Interviewer: The binder covers a methionine-rich stretch of strands and neighbouring loops on the copper chaperone PCu(A)C from Rheinheimera.

The target sequence is: MLRFFAALLMLSCAMSVNAEPAFSAQESQIRQPMPGRTVTAGYLILHNHSSEMATLVAASSSQFARVELHQHTHKDGMMRMEQISEINIDAGGSVAFEPGGLHLMLFEPKDKLEIGQQIPLTLEFADGQQLALTVPVVATPKR

The starting design, a 76-residue minibinder, is: QTYELYLPSEYYDEDIVNIFFLAMDELYRLRKEGASEEEIEKIFEEILEYLKDYLDPDELEEAAEELKMQIAEEFQ

The two are predicted to dock like this:
């Protein structure tokens, strides 16, 4: 009786320990679209906590018709924006989506987006893993 | 889709440059879908009105001219 209860307690403690997630994000945001516009940008910092390189290949949200991965670069006074198909994140590393670099483009919101609204966003990796996020709508900073 | 914009970087932070690219993408799609020049001009003016909160008058005039030039080049 006591050995059975002690074994059950040990098993219960072990089962309550959650594995560290392979991926996480911080500082996620979706910019409120310009009034009357149907496209906006999103930013986040993506962390790969695993021991293997990861490859982000897609993003989606039920609140938008389409989400695309984009890169913004600057060369000799020329600003370039282009769609890209994948982003590699080193083992134990991070990749920042930030103005002037990588960003999400989010197209055709299903409803008008309000500041502070929480938007579901799913990131999909090449091996089929997914990261589900809830992302706030924020204003574009003035300056 | 790939967009190029020639702006003096000292006048525009990266948030403003992104707004220009979002504007270019929408205006390009509207032209491709056959929107009238009046519809395009209206949306262009709405975007410039929005940018008044971010740019001074000289910056806004420069941005307007560059955006018009880039949109015209996309359809040549």
């Amino acid at each position: 009786m006591l050995r059975f209860f002690a074994a059950l307690l040990m098993l219960s403690c072990a089962m309550s320990v959650n594995a560290e997630p392979a991926f996480s994000a911080q500082e996620s945001q979706i910019r409120q679209p310009m009034p009357g516009r149907t496209v906006t940008a999103g930013y986040l910092i993506l962390h790969n906590h695993s021991s293997e390189m990861a490859t982000l290949v897609a993003a989606s949200s039920s609140q938008f018709a389409r989400v695309e991965l984009h890169q913004h670069t600057h060369k000799d006074g020329m600003m370039r924006m282009e769609q890209i198909s994948e982003i590699n994140i080193d083992a134990g590393g991070s990749v920042a989506f930030e103005p002037g670099g990588l960003h999400l483009m989010l197209f055709e919101p299903k409803d008008k987006l309000e500041i502070g609204q929480q938007i579901p966003l799913t990131l999909e990796f090449a091996d089929g893993q997914q990261l589900a996020l809830t992302v706030p709508v924020v204003a574009t900073p003035k300056r | 889709q790939t967009y190029e914009l020639y702006l003096p970087s000292e006048y525009y932070d990266e948030d403003i440059v992104n707004i220009f690219f979002l504007a270019m993408d929408e205006l390009y799609r509207l032209r491709k879908e056959g929107a009238s020049e009046e519809e395009i001009e209206k949306i262009f003016e709405e975007i410039l009105e929005y940018l008044k909160d971010y740019l001074d008058p000289d910056e806004l005039e420069e941005a307007a001219e560059e955006l018009k030039m880039q949109i015209a080049e996309e359809f040549q």

How do they meet?

Designer: A short binder strand pairs with the target's M79 and M81. The binder's first helix lies across the strands, and its second reaches the loops carrying target R37 and K142. All structures and outcomes here come from computation, not experiment.

Interviewer: Would I19->T with R29->Q help or hurt the interaction?

Designer: Hurt, the predictions say. Both sit in the first helix. T19 still rests against target M34, but Q29 loses arginine's hydrogen bond to target T38, and binder E26 loses its bond to that residue's backbone. The loosened hold on T38 may be the cost, though neither change is isolated.

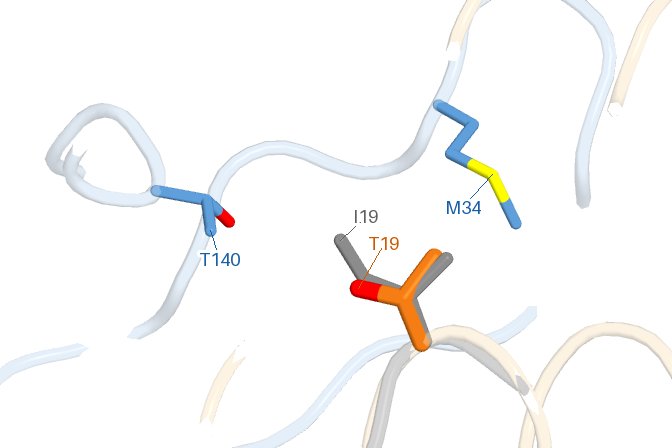
I19->T near target M34 and T140, with the old side chain gray, the new one orange and target residues blue. Here and below, any dashes link polar atoms that lie close in one sampled model; the description keeps to bonds found in a majority of the models.

Interviewer: Give me a call on E14->D with N18->M: keep, cut, or indifferent?

Designer: Keep; predicted binding improves greatly, making this the running best. In the first helix, D14 touches target P99 and G100 as glutamate does. Position 18 trades a hydrogen bond to target Y43 for packing against A41, H72 and H103. Flexible, nonpolar methionine plausibly fills that space better than asparagine, but the credit belongs to the pair.

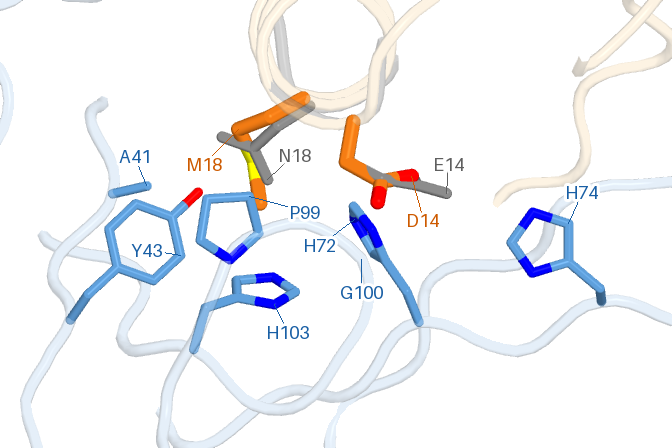
N18->M and E14->D with target A41, Y43, H72, P99, G100 and H103.

Interviewer: Where does the variant with I19->L and E33->R stand relative to the running best?

Designer: Ahead in predicted binding, so both first-helix changes carry forward. Leucine meets the same target residues as isoleucine, M34 and T140. Position 33 goes from no lasting contact to grazing target E108, and binder R29 now leans on target V39. A subtly better fit is possible, but the contacts don't settle the cause.

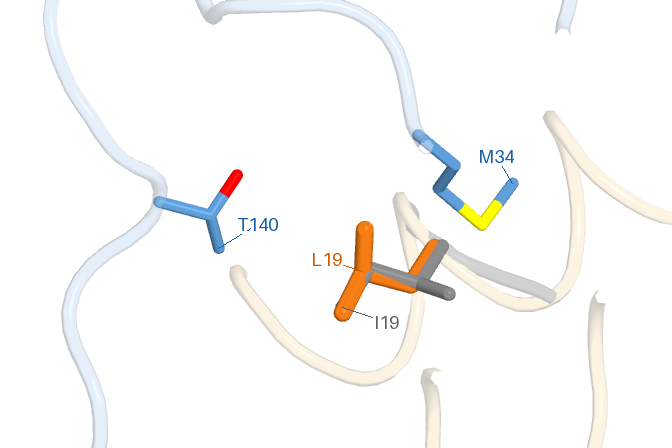
I19->L beside target M34 and T140.

Interviewer: Does L5->F with L22->N weaken the interaction?

Designer: Yes, it weakens the modelled interaction. In the binder's strand, F5 keeps the backbone bond to target M79 and adds packing there. In the first helix, L22 lies against target V39, T40 and M105, whereas N22 reaches only V39. A polar amide probably suits this largely nonpolar patch poorly.

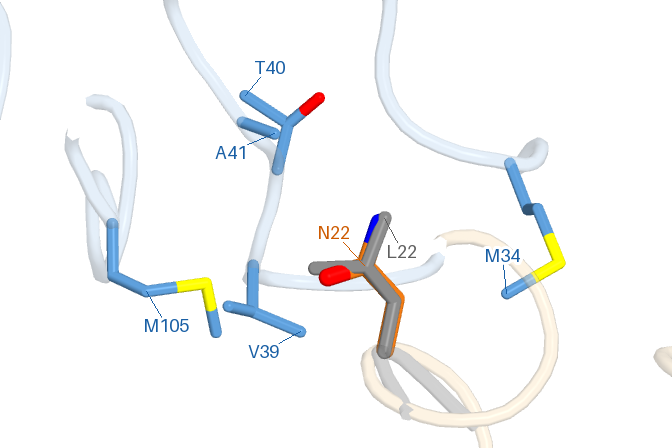
L22->N among target M34, V39, T40, A41 and M105.

Interviewer: Would L22->N help or hurt alongside I47->V?

Designer: Hurt, and badly, by prediction. N22 retains target V39 and T40 but again loses M105. In the second helix, I47 rests on target R37, while the shorter valine only brushes R37 and M34. Thinning the packing at both sites may explain the larger drop.

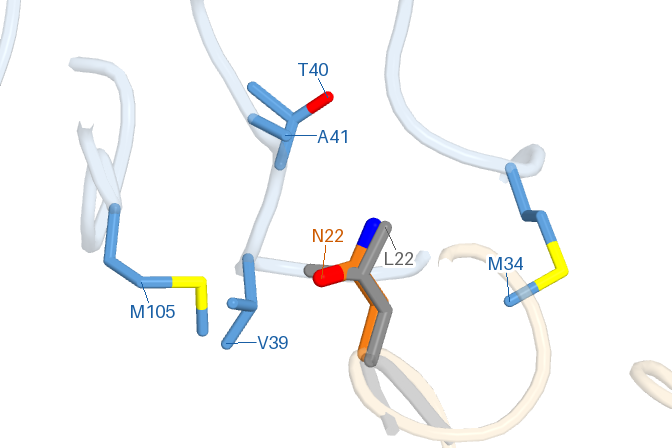
L22->N with target V39, T40 and M105, alongside M34 and A41.

Interviewer: Keep, cut, or indifferent on Q1->S with P8->N?

Designer: Indifferent; computed binding is about flat, and the running best stays. Both are binder loop positions. Either residue at position 1 only skims the target around M81, E82 and Q83, and neither at position 8 holds a contact, so there seems little to gain or lose.

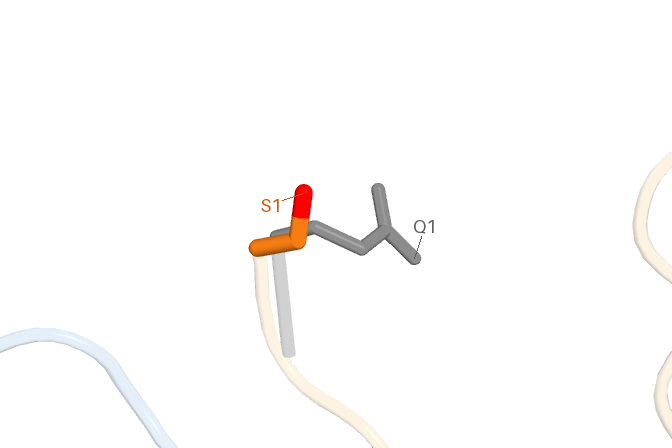
Q1->S, with no target residue near enough to be drawn.

Interviewer: Where does E26->D with E66->Q stand?

Designer: Behind the running best in predicted binding. E26, in the first helix, packs against target R37 and T38, forms a salt bridge with R37, and hydrogen-bonds to T38, including its backbone. Aspartate keeps only the salt bridge, and binder R29 lets go of target T38 and V39. Position 66, in the third helix, has no stable contact either way, suggesting that glutamate's extra reach at 26 matters.

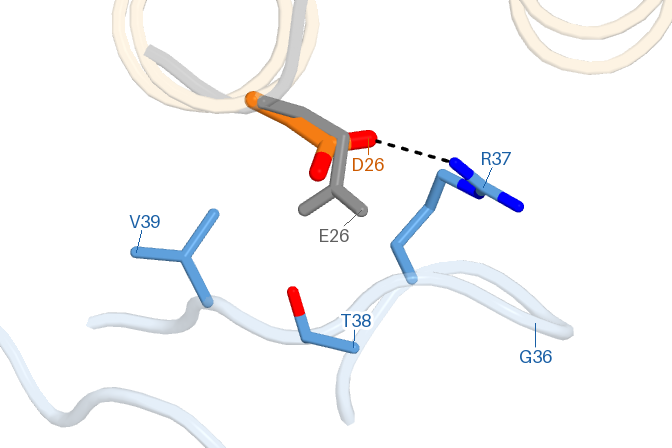
E26->D beside target G36, R37, T38 and V39.

Interviewer: Does E26->D weaken the interaction when paired with I47->V?

Designer: Yes, it is predicted to. D26 again keeps just the bridge to target R37, binder R29 loses target T38 and V39, and V47 has only a glancing hold on R37. A new salt bridge from binder R33 to target E108 apparently fails to compensate.

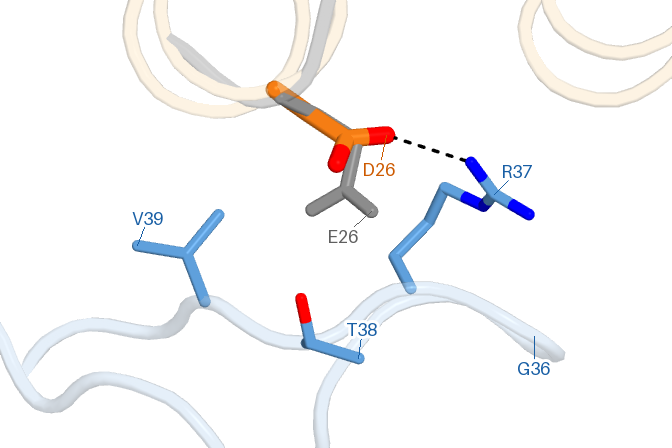
E26->D with the target stretch from G36 to V39.

Interviewer: Would D15->A with E26->V help or hurt?

Designer: Hurt, in the model. A15, in the first helix, still touches target P99 but gives up P141 and the salt bridge to R31. V26 finds target M34 while abandoning R37 and T38. Each change takes an acidic partner from a target arginine, and their costs can't be separated.

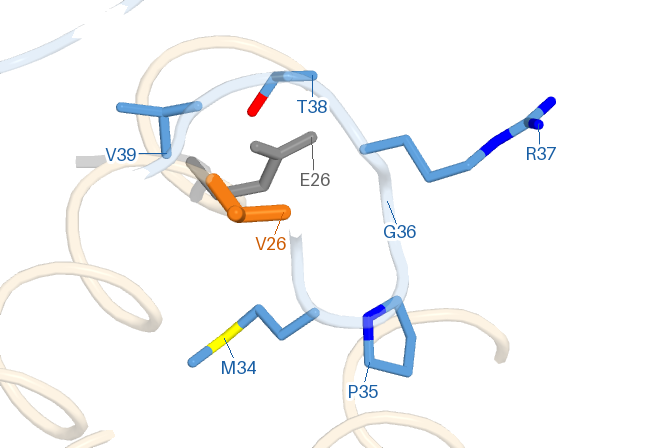
E26->V near target M34, R37 and T38.

Interviewer: What's your call on D15->N with Y54->R?

Designer: Indifferent; expected binding is about level, so neither is adopted. N15 replaces the salt bridge to target R31 with a hydrogen bond. In the second helix, R54 preserves tyrosine's contacts with target T140, K142 and R143, adding a hydrogen bond to the backbone of P141. Both replacements appear able to do much the same job as the originals.

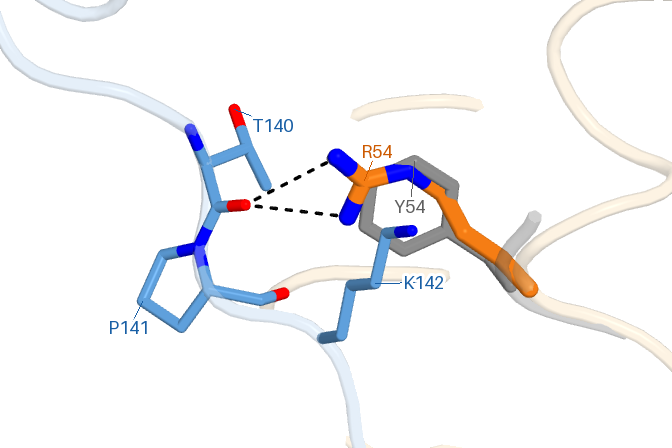
Y54->R beside target T140, P141 and K142.

Interviewer: Where does E26->F with R29->E stand against the running best?

Designer: Far behind in predicted binding. F26 lies against target R37 and T38, but its ring cannot supply glutamate's salt bridge or hydrogen bonds. E29 loses arginine's bond to target T38 and its packing with V39 and F107. Covering this site seems no substitute for giving it polar partners.

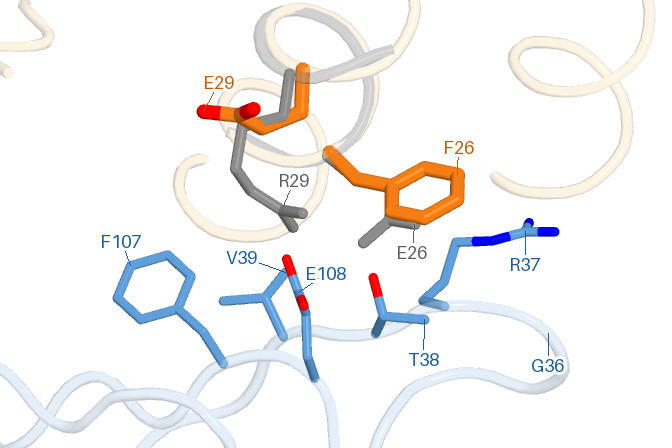
E26->F and R29->E with target R37, T38, V39, F107 and E108.

Interviewer: Does E4->W with L22->F weaken the interaction?

Designer: Yes, the computed interaction weakens sharply. In the binder's strand, W4 still touches target M78 and R80 but forfeits the R80 salt bridge. F22 keeps leucine's contacts and adds target A41, yet binder M18 loses A41, and binder R29 loses target V39 and F107. The ring may crowd its neighbours, though tryptophan could share the blame.

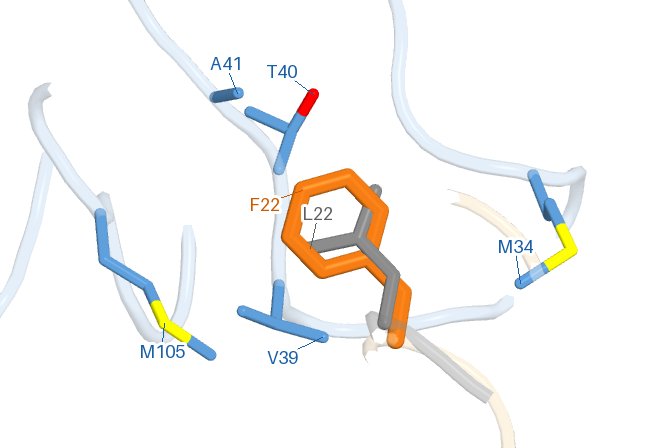
L22->F among target M34, V39, T40, A41 and M105.

Interviewer: Would L19->M with F21->W help or hurt?

Designer: Hurt, by a large predicted margin. F21, in the first helix, nestles against target H72, M79, R80 and M81; tryptophan keeps only M81, which binder Y3 no longer packs against. M19 holds target T140 but loses M34. The larger ring may fit poorly, although both changes shed packing.

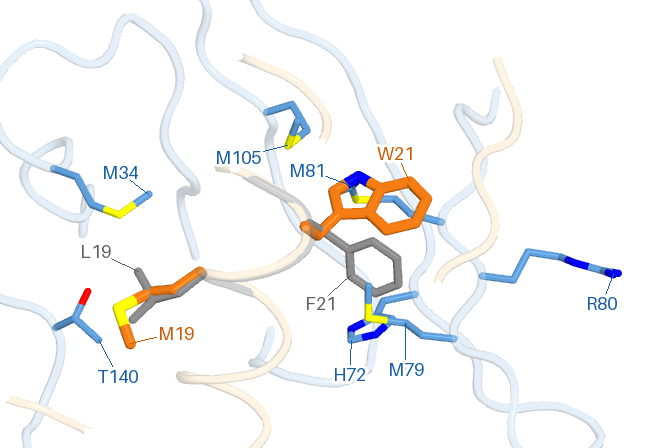
F21->W and L19->M with target M34, H72, M79, R80, M81 and T140.

Interviewer: Keep, cut, or indifferent on E4->K with D14->H?

Designer: Indifferent; predicted binding hardly moves, and the running best stands. K4 still touches target M78, but the salt bridge to R80 gives way to like charges sitting close. H14 keeps target P99 and G100. That bridge therefore looks dispensable, which casts more suspicion on F22, or tryptophan's bulk, in the variant combining them.

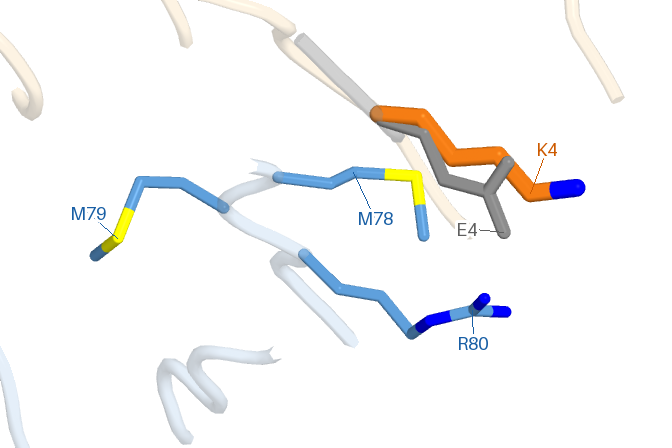
E4->K beside target M78, M79 and R80.

Interviewer: Where does the variant with T2->V and F21->Q stand?

Designer: Behind the running best, as modelled. V2, in the binder's opening loop, keeps target E82 but loses R80. Q21 hydrogen-bonds to target H72 and touches M81, but lacks the ring's packing against H72, M79 and R80. A polar bond probably cannot repay that lost surface.

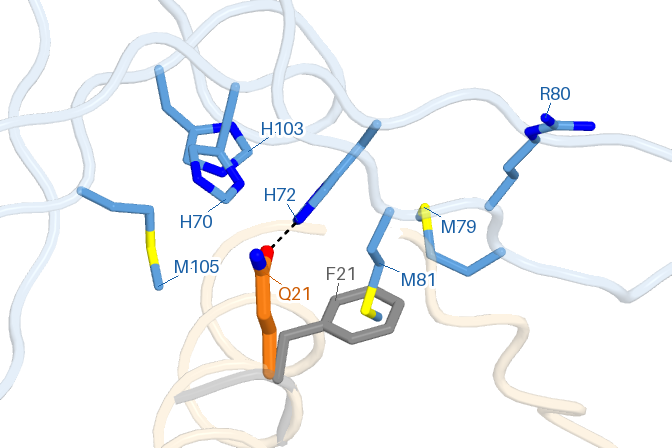
F21->Q among target H72, M79, R80 and M81.

Interviewer: Does F21->V with E59->Y weaken the interaction?

Designer: Yes, predicted binding weakens. Of phenylalanine's target partners, valine reaches only M81, so being nonpolar seems insufficient. The other change may contribute: Y59, in the third helix, loses the salt bridge to target R143, although binder D13 picks one up there.

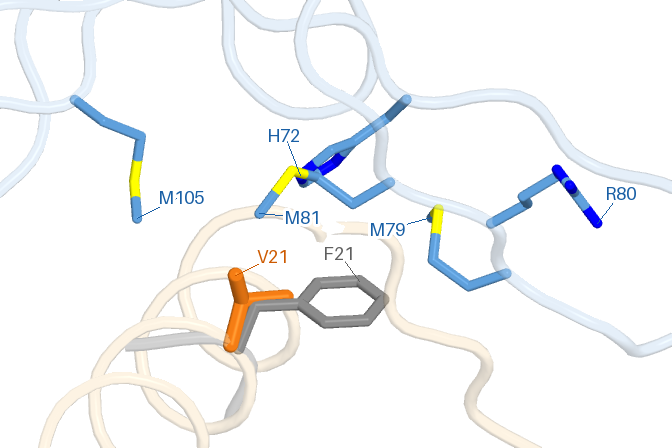
F21->V with target H72, M79, R80, M81 and M105.

Interviewer: Which design comes out best overall?

Designer: The one carrying E14->D, N18->M, I19->L and E33->R. It is predicted to bind far better than the start, with a confidently modelled interface.

Its sequence is: QTYELYLPSEYYDDDIVMLFFLAMDELYRLRKRGASEEEIEKIFEEILEYLKDYLDPDELEEAAEELKMQIAEEFQ

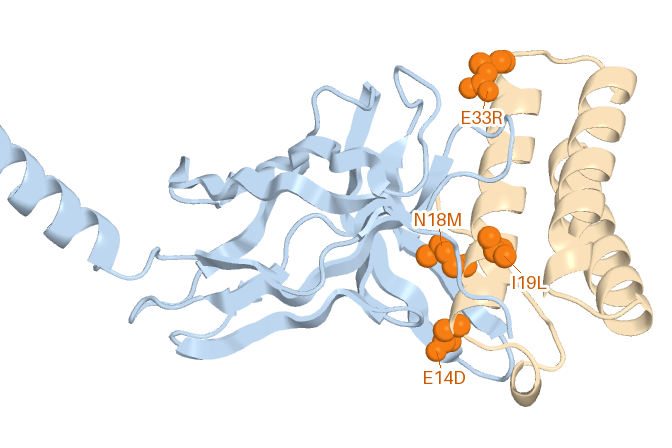
The final complex, with the target pale blue, the binder pale orange and side chains that differ from the start as orange spheres.

Interviewer: So what does this target want from a binder?

Designer: The predictions favor well-sized nonpolar side chains along the first helix: methionine at 18 against target A41, H72 and H103, leucine at 19 against M34 and T140, phenylalanine at 21 against M79 and M81, and leucine at 22 against V39 and M105. Beside these, they favor glutamate at 26 and arginine at 29, long enough to bond with the target around R37 and T38. The binder's strand pairing and second helix complete the interface.

Since the changes come in pairs, each position's preference is an inference. Binder positions 1, 4, 8 and 14 appear to allow some variety, as do 15 and 54 when polar contacts survive. The predictions argue against shortening 26 or making it nonpolar, swapping R29 for glutamine or glutamate, putting a polar or aromatic residue at 22, and replacing F21 with something bulkier, smaller or polar.